# A nanobody on the helical face of a VOC family protein

The surface covered by this nanobody is formed by two helical stretches and their adjoining loops, on a VOC family protein from Actinomycetota. It offers small nonpolar side chains, exposed backbone groups and a few charges.

Target sequence, possibly a single domain: MELRIVRHTTRFDAACRFYGDVLGWPVTREWPAGDGQGRGRIFGYGDTARVELIEHTRQAEVSGLFLSVEHPDVATLHDTFAAAGVPILRGLADQPWGHRNLAVHDPTGLEVVFFQPL

Starting nanobody: QVQLVETGGGLVQAGGSLRLSCAASGNISGIISMGWFRQAPGKQRELVAAIVDDDTTRYADSVKGRFTISRDNTKGSVYLQMNSLKPEDTAVYYCAALVSSKAFLSKLYWGRGTQVTVSS

Modelled complex:
């Protein structure tokens, strides 16, 4: 069983580089453009969570919504984003609810918060 | 496995220049970016400069206009030209390489570091 977050984007290659190369998430499915539809790619996080990117000619803004993603080593992820040229939206912080976290925007403008339970 | 070896550190007077080199070896086919970090005594490690696989570069604000990152076309070597050096640039400089593993998480590899000391 899967839960998919689906994002239409004008920044398909950059977004695929973020999830696939920078984060290292495996591709679970992909398809070429055809029949008036843009190309697509699905990245897996664990057994059931998926981020699905679909290339589109326009990209809506997103507000009031972000991804919250567990990561085993948020401090190393901070340096990973720095080395990959991904701007940090909010830097490393140890939160009062017991998480270390940071935030970035993905290339589609979606906020992604990475957290590590302490 | 990726190994990174830094060279070119040393002692230099303020206003001087140094060129750092980093050579990657081992399984380098998955390198998607390389860069330089530095750590001064009692401070956290910070990005100095990075170059990604599309040749996009990024610099810390404190080094913009003074430092230049470059690489050869093999993705296995990266260089940092450091001009107009200041005593606050004194740190251990680490080469880093980001490797896409295709498994689940990317990996960030580090060199041993090279000391840069800028005397006033």

Numbering runs sequentially along each chain, without antibody conventions. All structures and binding effects here are computed, and none was measured.

Initially, the binder's Ile32, Asp53 and CDR3 meet the target's Arg17–Trp25 stretch. Binder residues Ser33, Phe37, Ala50 and Leu98 cover the target helix running through Thr80 and Ala83.

## 1. Asp53Thr, Arg58Ser and Leu108Phe

These changes leave predicted binding about level with the start and are not kept. Phe108 spreads from target Asp79 onto Thr80 and Ala83, but Thr53 gives up the salt bridge to target Arg17, and Ser58 loses the hydrogen bond to target Gly85. Gains and losses may cancel.

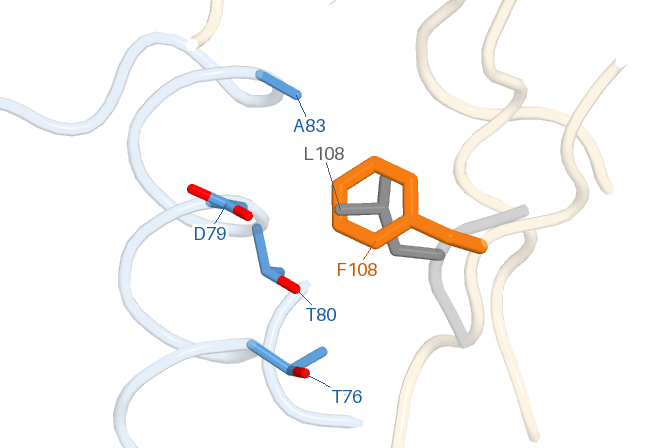
Leu108Phe beside target Asp79, Thr80 and Ala83, with the old side chain gray, the new one orange and target residues blue. These views use one predicted model apiece and draw its polar contacts as dashes; the text counts only contacts that most of the models share.

## 2. Ala50Leu and Ser100Lys

This pair gives a poorer predicted binder than the start. Lys100 adds a salt bridge to target Asp21 and Leu50 still touches target Ala83, but binder Phe37, Leu47 and Val52 lose contacts along that helix. The larger leucine may crowd its neighbours, though neither change is tested alone.

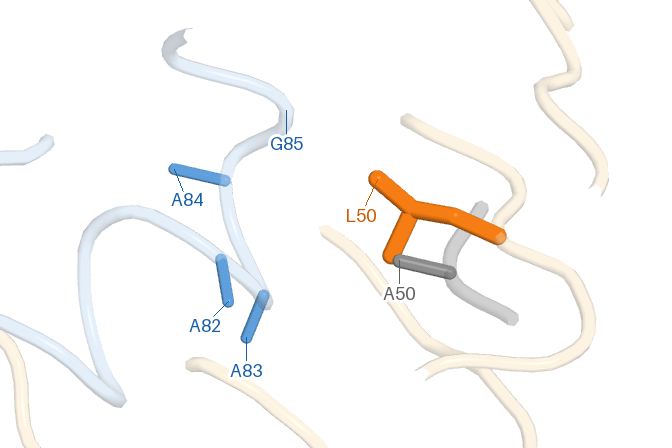
Ala50Leu with target Ala82, Ala83, Ala84 and Gly85.

## 3. Leu98Ser

With Leu98Ser, the modelled interface deteriorates sharply, and no reliable binding arrangement emerges. This CDR3 leucine rests against target Thr80 and Ala84, and a small polar serine probably leaves that space unfilled.

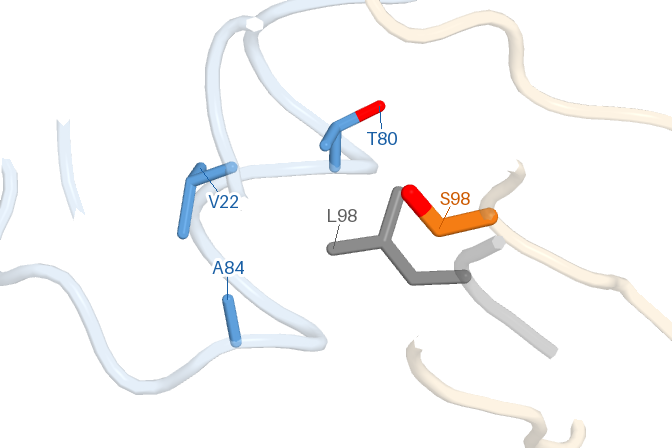
Leu98Ser with target Val22, Thr80 and Ala84.

## 4. Leu105Asn

Leu105Asn scores about the same as the start, which stays in place. Asparagine leaves target His71 and Pro72 and only grazes Gly24, while binder Phe104 and Ser106 lose backbone hydrogen bonds. These CDR3 contacts appear dispensable here.

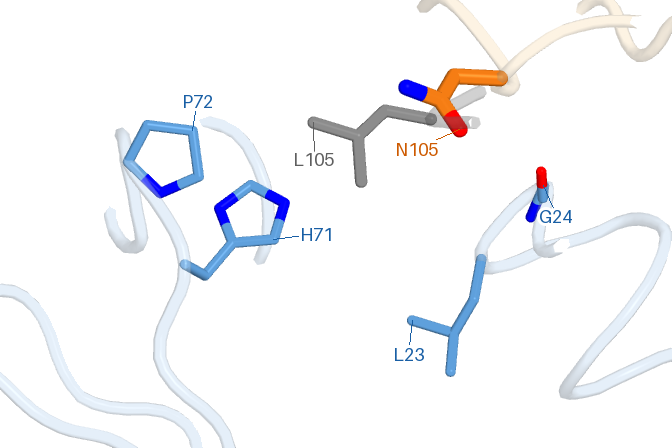
Leu105Asn with target Leu23, Gly24, His71 and Pro72.

## 5. Leu98Tyr

Tyrosine at 98 is expected to make a much weaker binder than the start, and the complex cannot be modelled with confidence. Its ring may be too bulky for leucine's place against target Thr80 and Ala84. Together with serine, this suggests a need for a medium-sized aliphatic side chain.

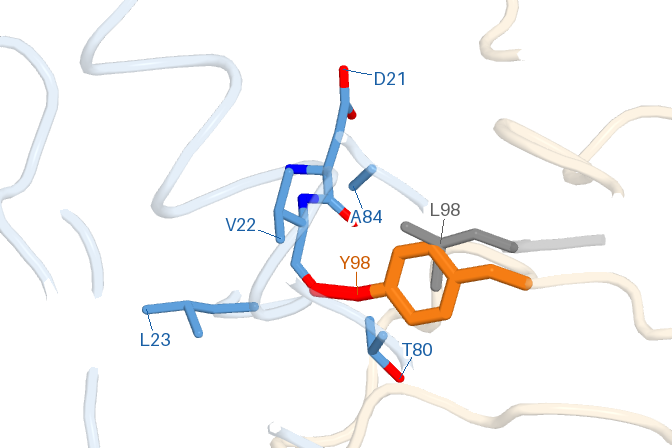
Leu98Tyr with target Asp21, Val22, Leu23, Thr80 and Ala84.

## 6. Arg58Asn

Arg58Asn is predicted to stabilize the complex and becomes the best design so far. This CDR2 residue stays against target Gly85, but its hydrogen bond moves from the backbone of Gly85 to that of Ala82. Binder Asp53 loses its salt bridge and Phe104 a backbone bond, so the contacts do not fully explain the gain.

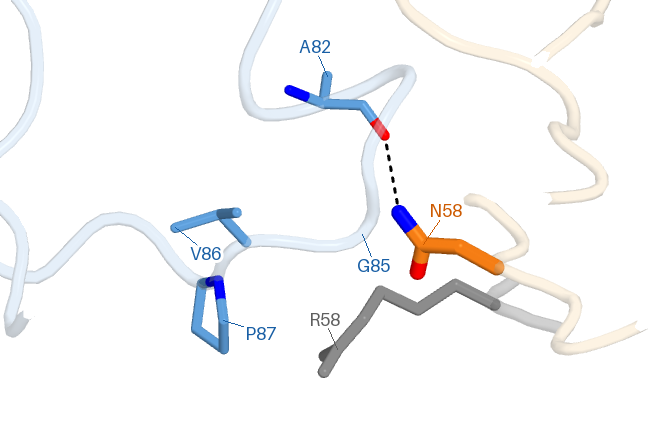
Arg58Asn with target Ala82, Gly85, Val86 and Pro87.

## 7. Ile28Thr, Ala103Asn and Ser106Ala

The modelled interface improves over design 6, and all three changes are carried forward. Asn103 makes a backbone hydrogen bond with target Gly24, which alanine only brushed. Ala106 gives up serine's hydroxyl bond, nestles against target Val22 and shifts its backbone pairing there from Leu23. Binder Leu105 moves from target His71 and Pro72 toward Leu23, while position 28 in CDR1 still has no lasting contact. A better-seated CDR3 is plausible, but no single change can be credited.

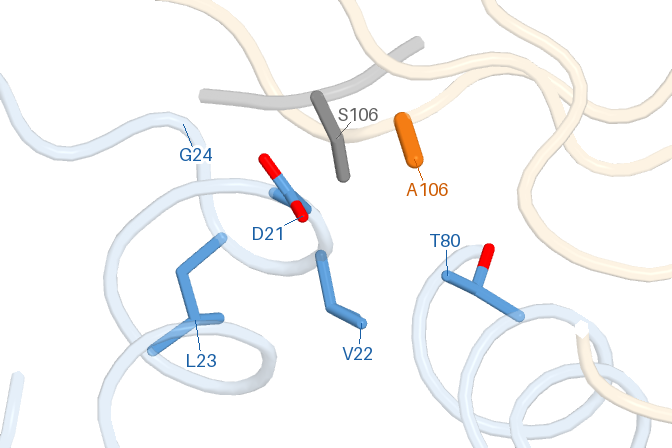
Ser106Ala with target Asp21, Val22, Leu23, Gly24 and Thr80.

## 8. Ser33Met

Ser33Met scores far below design 7 and yields no dependable model of the complex. The CDR1 serine hydrogen-bonds to the backbone of target Ala83. Methionine lacks the hydroxyl and probably needs more room than this close approach allows.

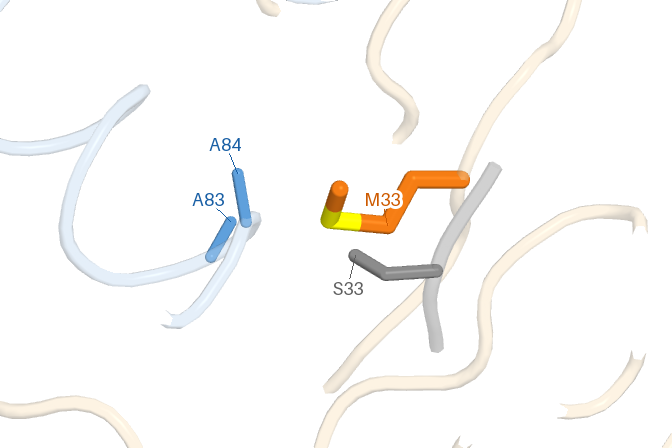
Ser33Met with target Ala83 and Ala84.

## 9. Asp53Phe, Leu98Gln and Leu105Ile

Together these are predicted to destabilize the complex greatly relative to design 7. Gln98 keeps target Thr80 but loses Ala83 and Ala84. Ile105 trades target Leu23, Leu77 and Thr80 for Pro72, and Phe53 loses aspartate's faint touch on target Arg17. Given the earlier changes at 98, glutamine is the likeliest cause.

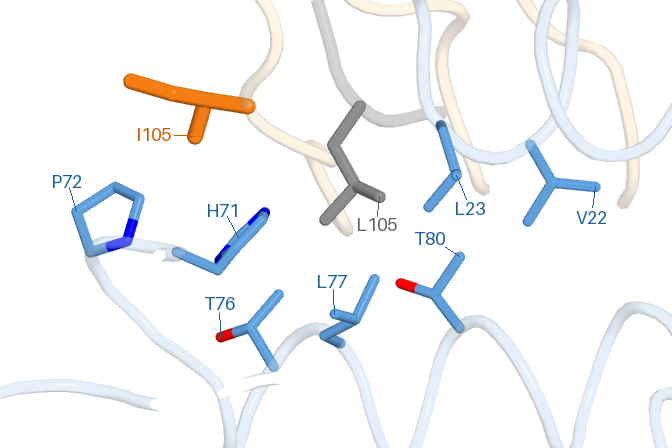
Leu105Ile with target Leu23, Pro72, Leu77 and Thr80.

## 10. Ile32Trp, Asn58Trp and Phe104Ile

This combination is a far poorer predicted binder than design 7. Trp32 keeps target Asp21 and Val22 and adds Ala84, while Trp58 loses the hydrogen bond to target Ala82. Position 104 remains marginal, and binder Ala50 and Asn103 lose contacts. The bulky rings may prevent a close fit.

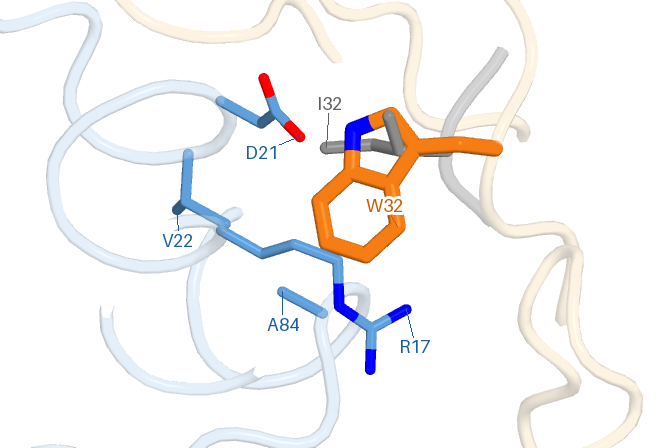
Ile32Trp with target Arg17, Asp21, Val22 and Ala84.

## 11. Ile32Leu and Leu105Met

Predicted binding is essentially unchanged, so design 7 stands. Leu32 preserves the contacts with target Asp21 and Val22 and adds a backbone hydrogen bond to Arg17. Met105 retains target Leu23 and Leu77, exchanging Thr80 for His71, while binder Asn103 loses its backbone bond. Both swaps conserve size and nonpolar character, which may explain the tolerance.

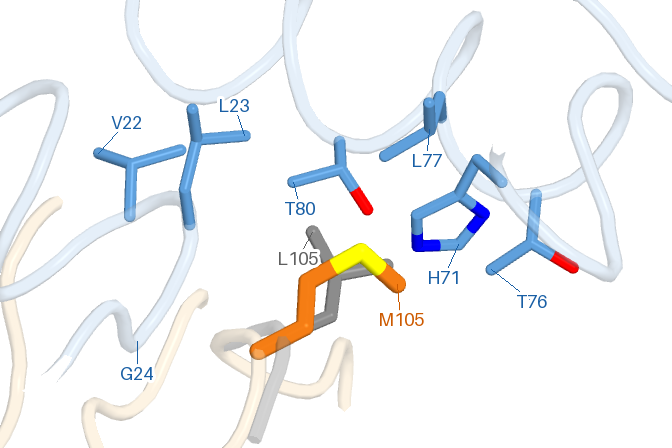
Leu105Met with target Leu23, His71, Leu77 and Thr80.

## 12. Ser33Phe, Val52Ser and Ser100Arg

Against design 7, the modelled interface deteriorates badly, and the nanobody shifts position. Phe33 replaces the hydrogen bond to target Ala83 with nonpolar contacts, and binder Leu98 loses target Ala83 and Ala84. Ser52 also leaves Ala84, and Arg100's new salt bridge to target Asp21 does not compensate. The ring at 33 may displace Leu98 from the helix.

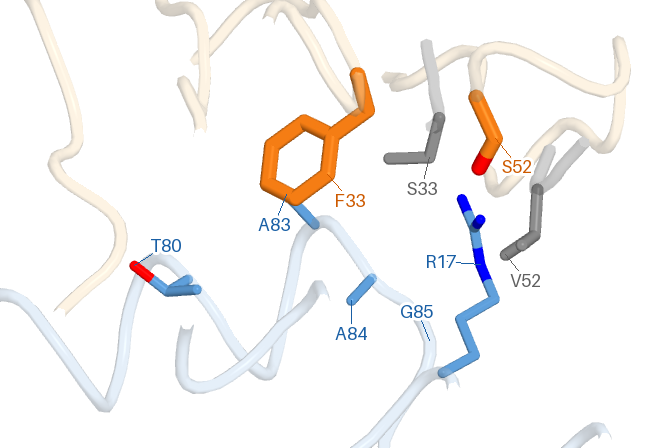
Ser33Phe and Val52Ser with target Arg17, Thr80, Ala83 and Ala84.

## 13. Ile32Gly, Ser33Thr and Asp54Glu

This design is expected to be a much weaker binder than design 7, and its placement is uncertain. Glycine removes the side chain that lay against target Asp21 and Val22. Threonine keeps a hydroxyl but adds a branch where serine met target Ala83, and glutamate lengthens the side chain that paired with target Arg17. Their effects cannot be separated.

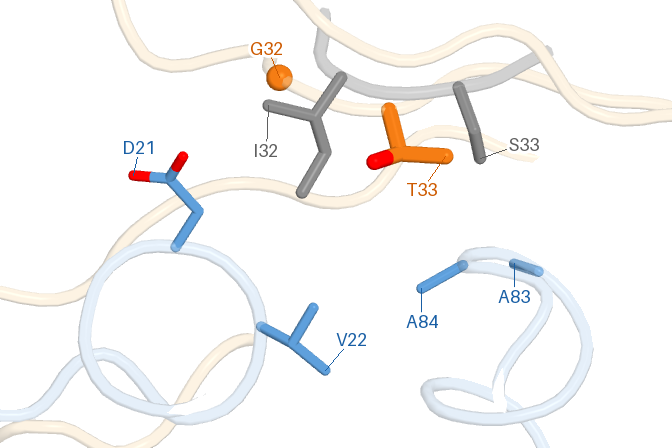
Ser33Thr and Ile32Gly with target Asp21, Val22, Ala83 and Ala84.

## 14. Asn58Tyr

Asn58Tyr scores level with design 7 and is not adopted. Tyrosine keeps the contact with target Gly85 but loses the hydrogen bond to Ala82, which binder Phe37 now touches again. That bond therefore seems replaceable.

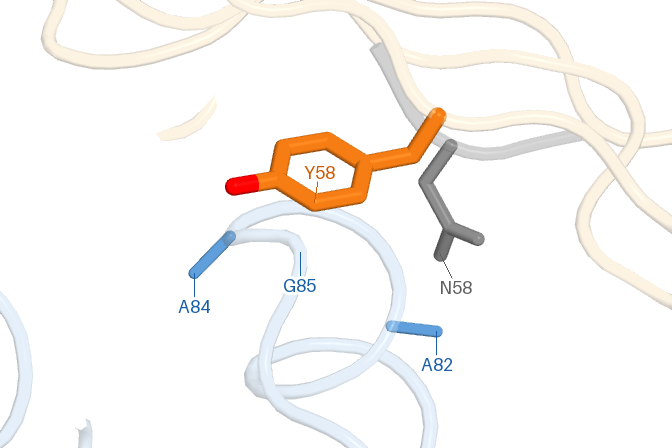
Asn58Tyr with target Ala82, Ala84 and Gly85.

## 15. Ser100Gly, Asn103Val and Leu105Tyr

These CDR3 changes give a poorer predicted binder than design 7. Tyr105 keeps target Leu23 and Leu77 and reaches His71 and Phe114. However, Gly100 nearly lets go of target Asp21, and Val103 loses the backbone bond to target Gly24. A looser loop may outweigh tyrosine's wider reach.

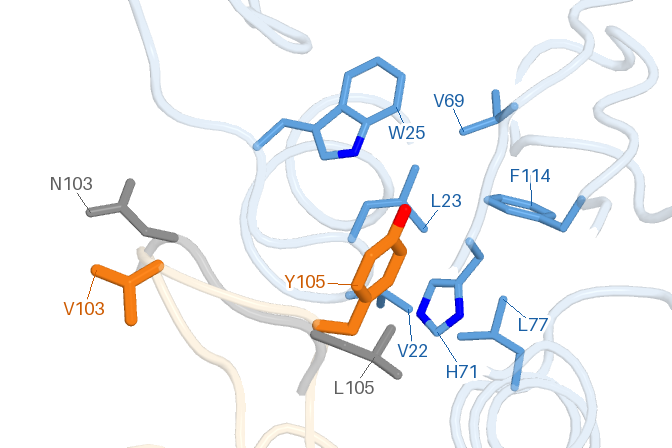
Leu105Tyr and Asn103Val with target Leu23, His71, Leu77 and Phe114.

## 16. Val52Asp, Asp54Leu and Leu105Thr

The modelled interface neither improves nor deteriorates appreciably, and design 7 remains the best design so far. Asp52 leaves target Ala84 and takes over the Arg17 salt bridge that Leu54 cannot make. Thr105 exchanges nonpolar contacts for a hydrogen bond to target His71. Arg17 can evidently be reached from several CDR2 positions.

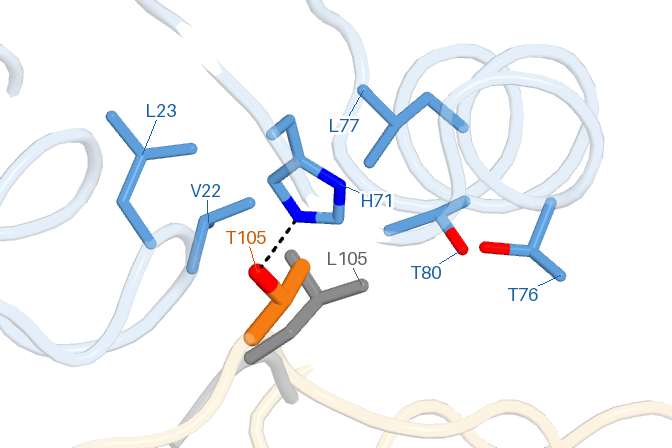
Leu105Thr with target Leu23, His71, Leu77 and Thr80.

## 17. Ile32Leu and Phe104Lys

This pair is predicted to stabilize the complex relative to design 7, and both changes are kept. Leu32 holds target Asp21 and Val22 as isoleucine did. Where phenylalanine only skimmed the surface, Lys104 takes over the backbone bond to target Gly24 from binder Asn103, which now lies against target Pro26. Design 11 also carried Leu32 without a gain, hinting at lysine, though it is never tested alone and makes no salt bridge.

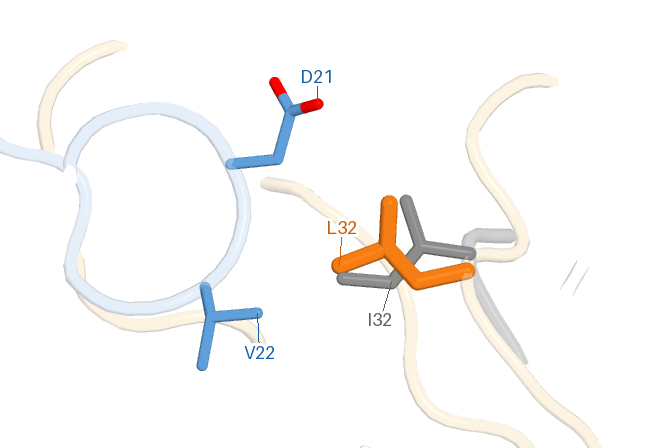
Ile32Leu with target Asp21 and Val22.

## What this target wants from a binder

Design 17 is the best overall, carrying Ile28Thr, Ile32Leu, Arg58Asn, Ala103Asn, Phe104Lys and Ser106Ala. It is expected to be a much stronger binder than the start, and its interface is modelled with confidence.

Final nanobody: QVQLVETGGGLVQAGGSLRLSCAASGNTSGILSMGWFRQAPGKQRELVAAIVDDDTTNYADSVKGRFTISRDNTKGSVYLQMNSLKPEDTAVYYCAALVSSKNKLAKLYWGRGTQVTVSS

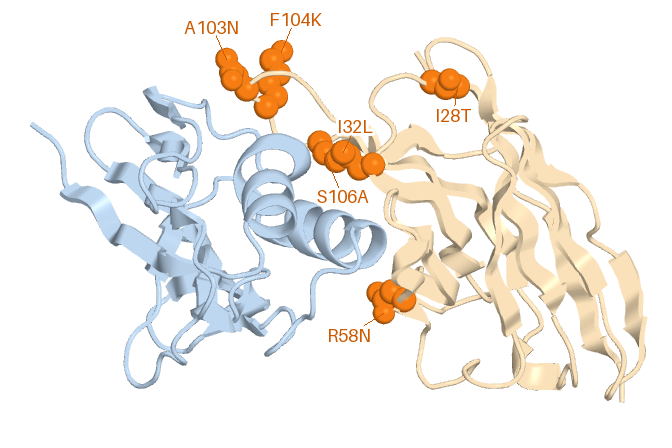
The final complex, with the target pale blue, the binder pale orange and side chains that differ from the start as orange spheres.

The predictions favor a close fit to the target's Thr80–Ala84 helix. On the binder, that means leucine at 98 for nonpolar contact and a small serine at 33 to bond with the target's Ala83 backbone, with Phe37, Leu47 and Ala50 alongside. At 58, asparagine is favored over arginine, and tyrosine does about as well.

Across the target's Asp21–Pro26 stretch, the predictions favor leucine or isoleucine at binder position 32, and a CDR3 with Asn103, Lys104 and Ala106 that pairs backbone to backbone with target Val22 and Gly24. Binder position 105 accepts both polar and nonpolar side chains, and the CDR2 aspartate facing target Arg17 can move.

The predictions argue most clearly against enlarging Ser33 or making Leu98 polar or aromatic. Designs with tryptophan or glycine at 32, or a positive charge at 100, also fare poorly, though always alongside other changes. An extra salt bridge does not appear to make up for a poorer fit to the helix.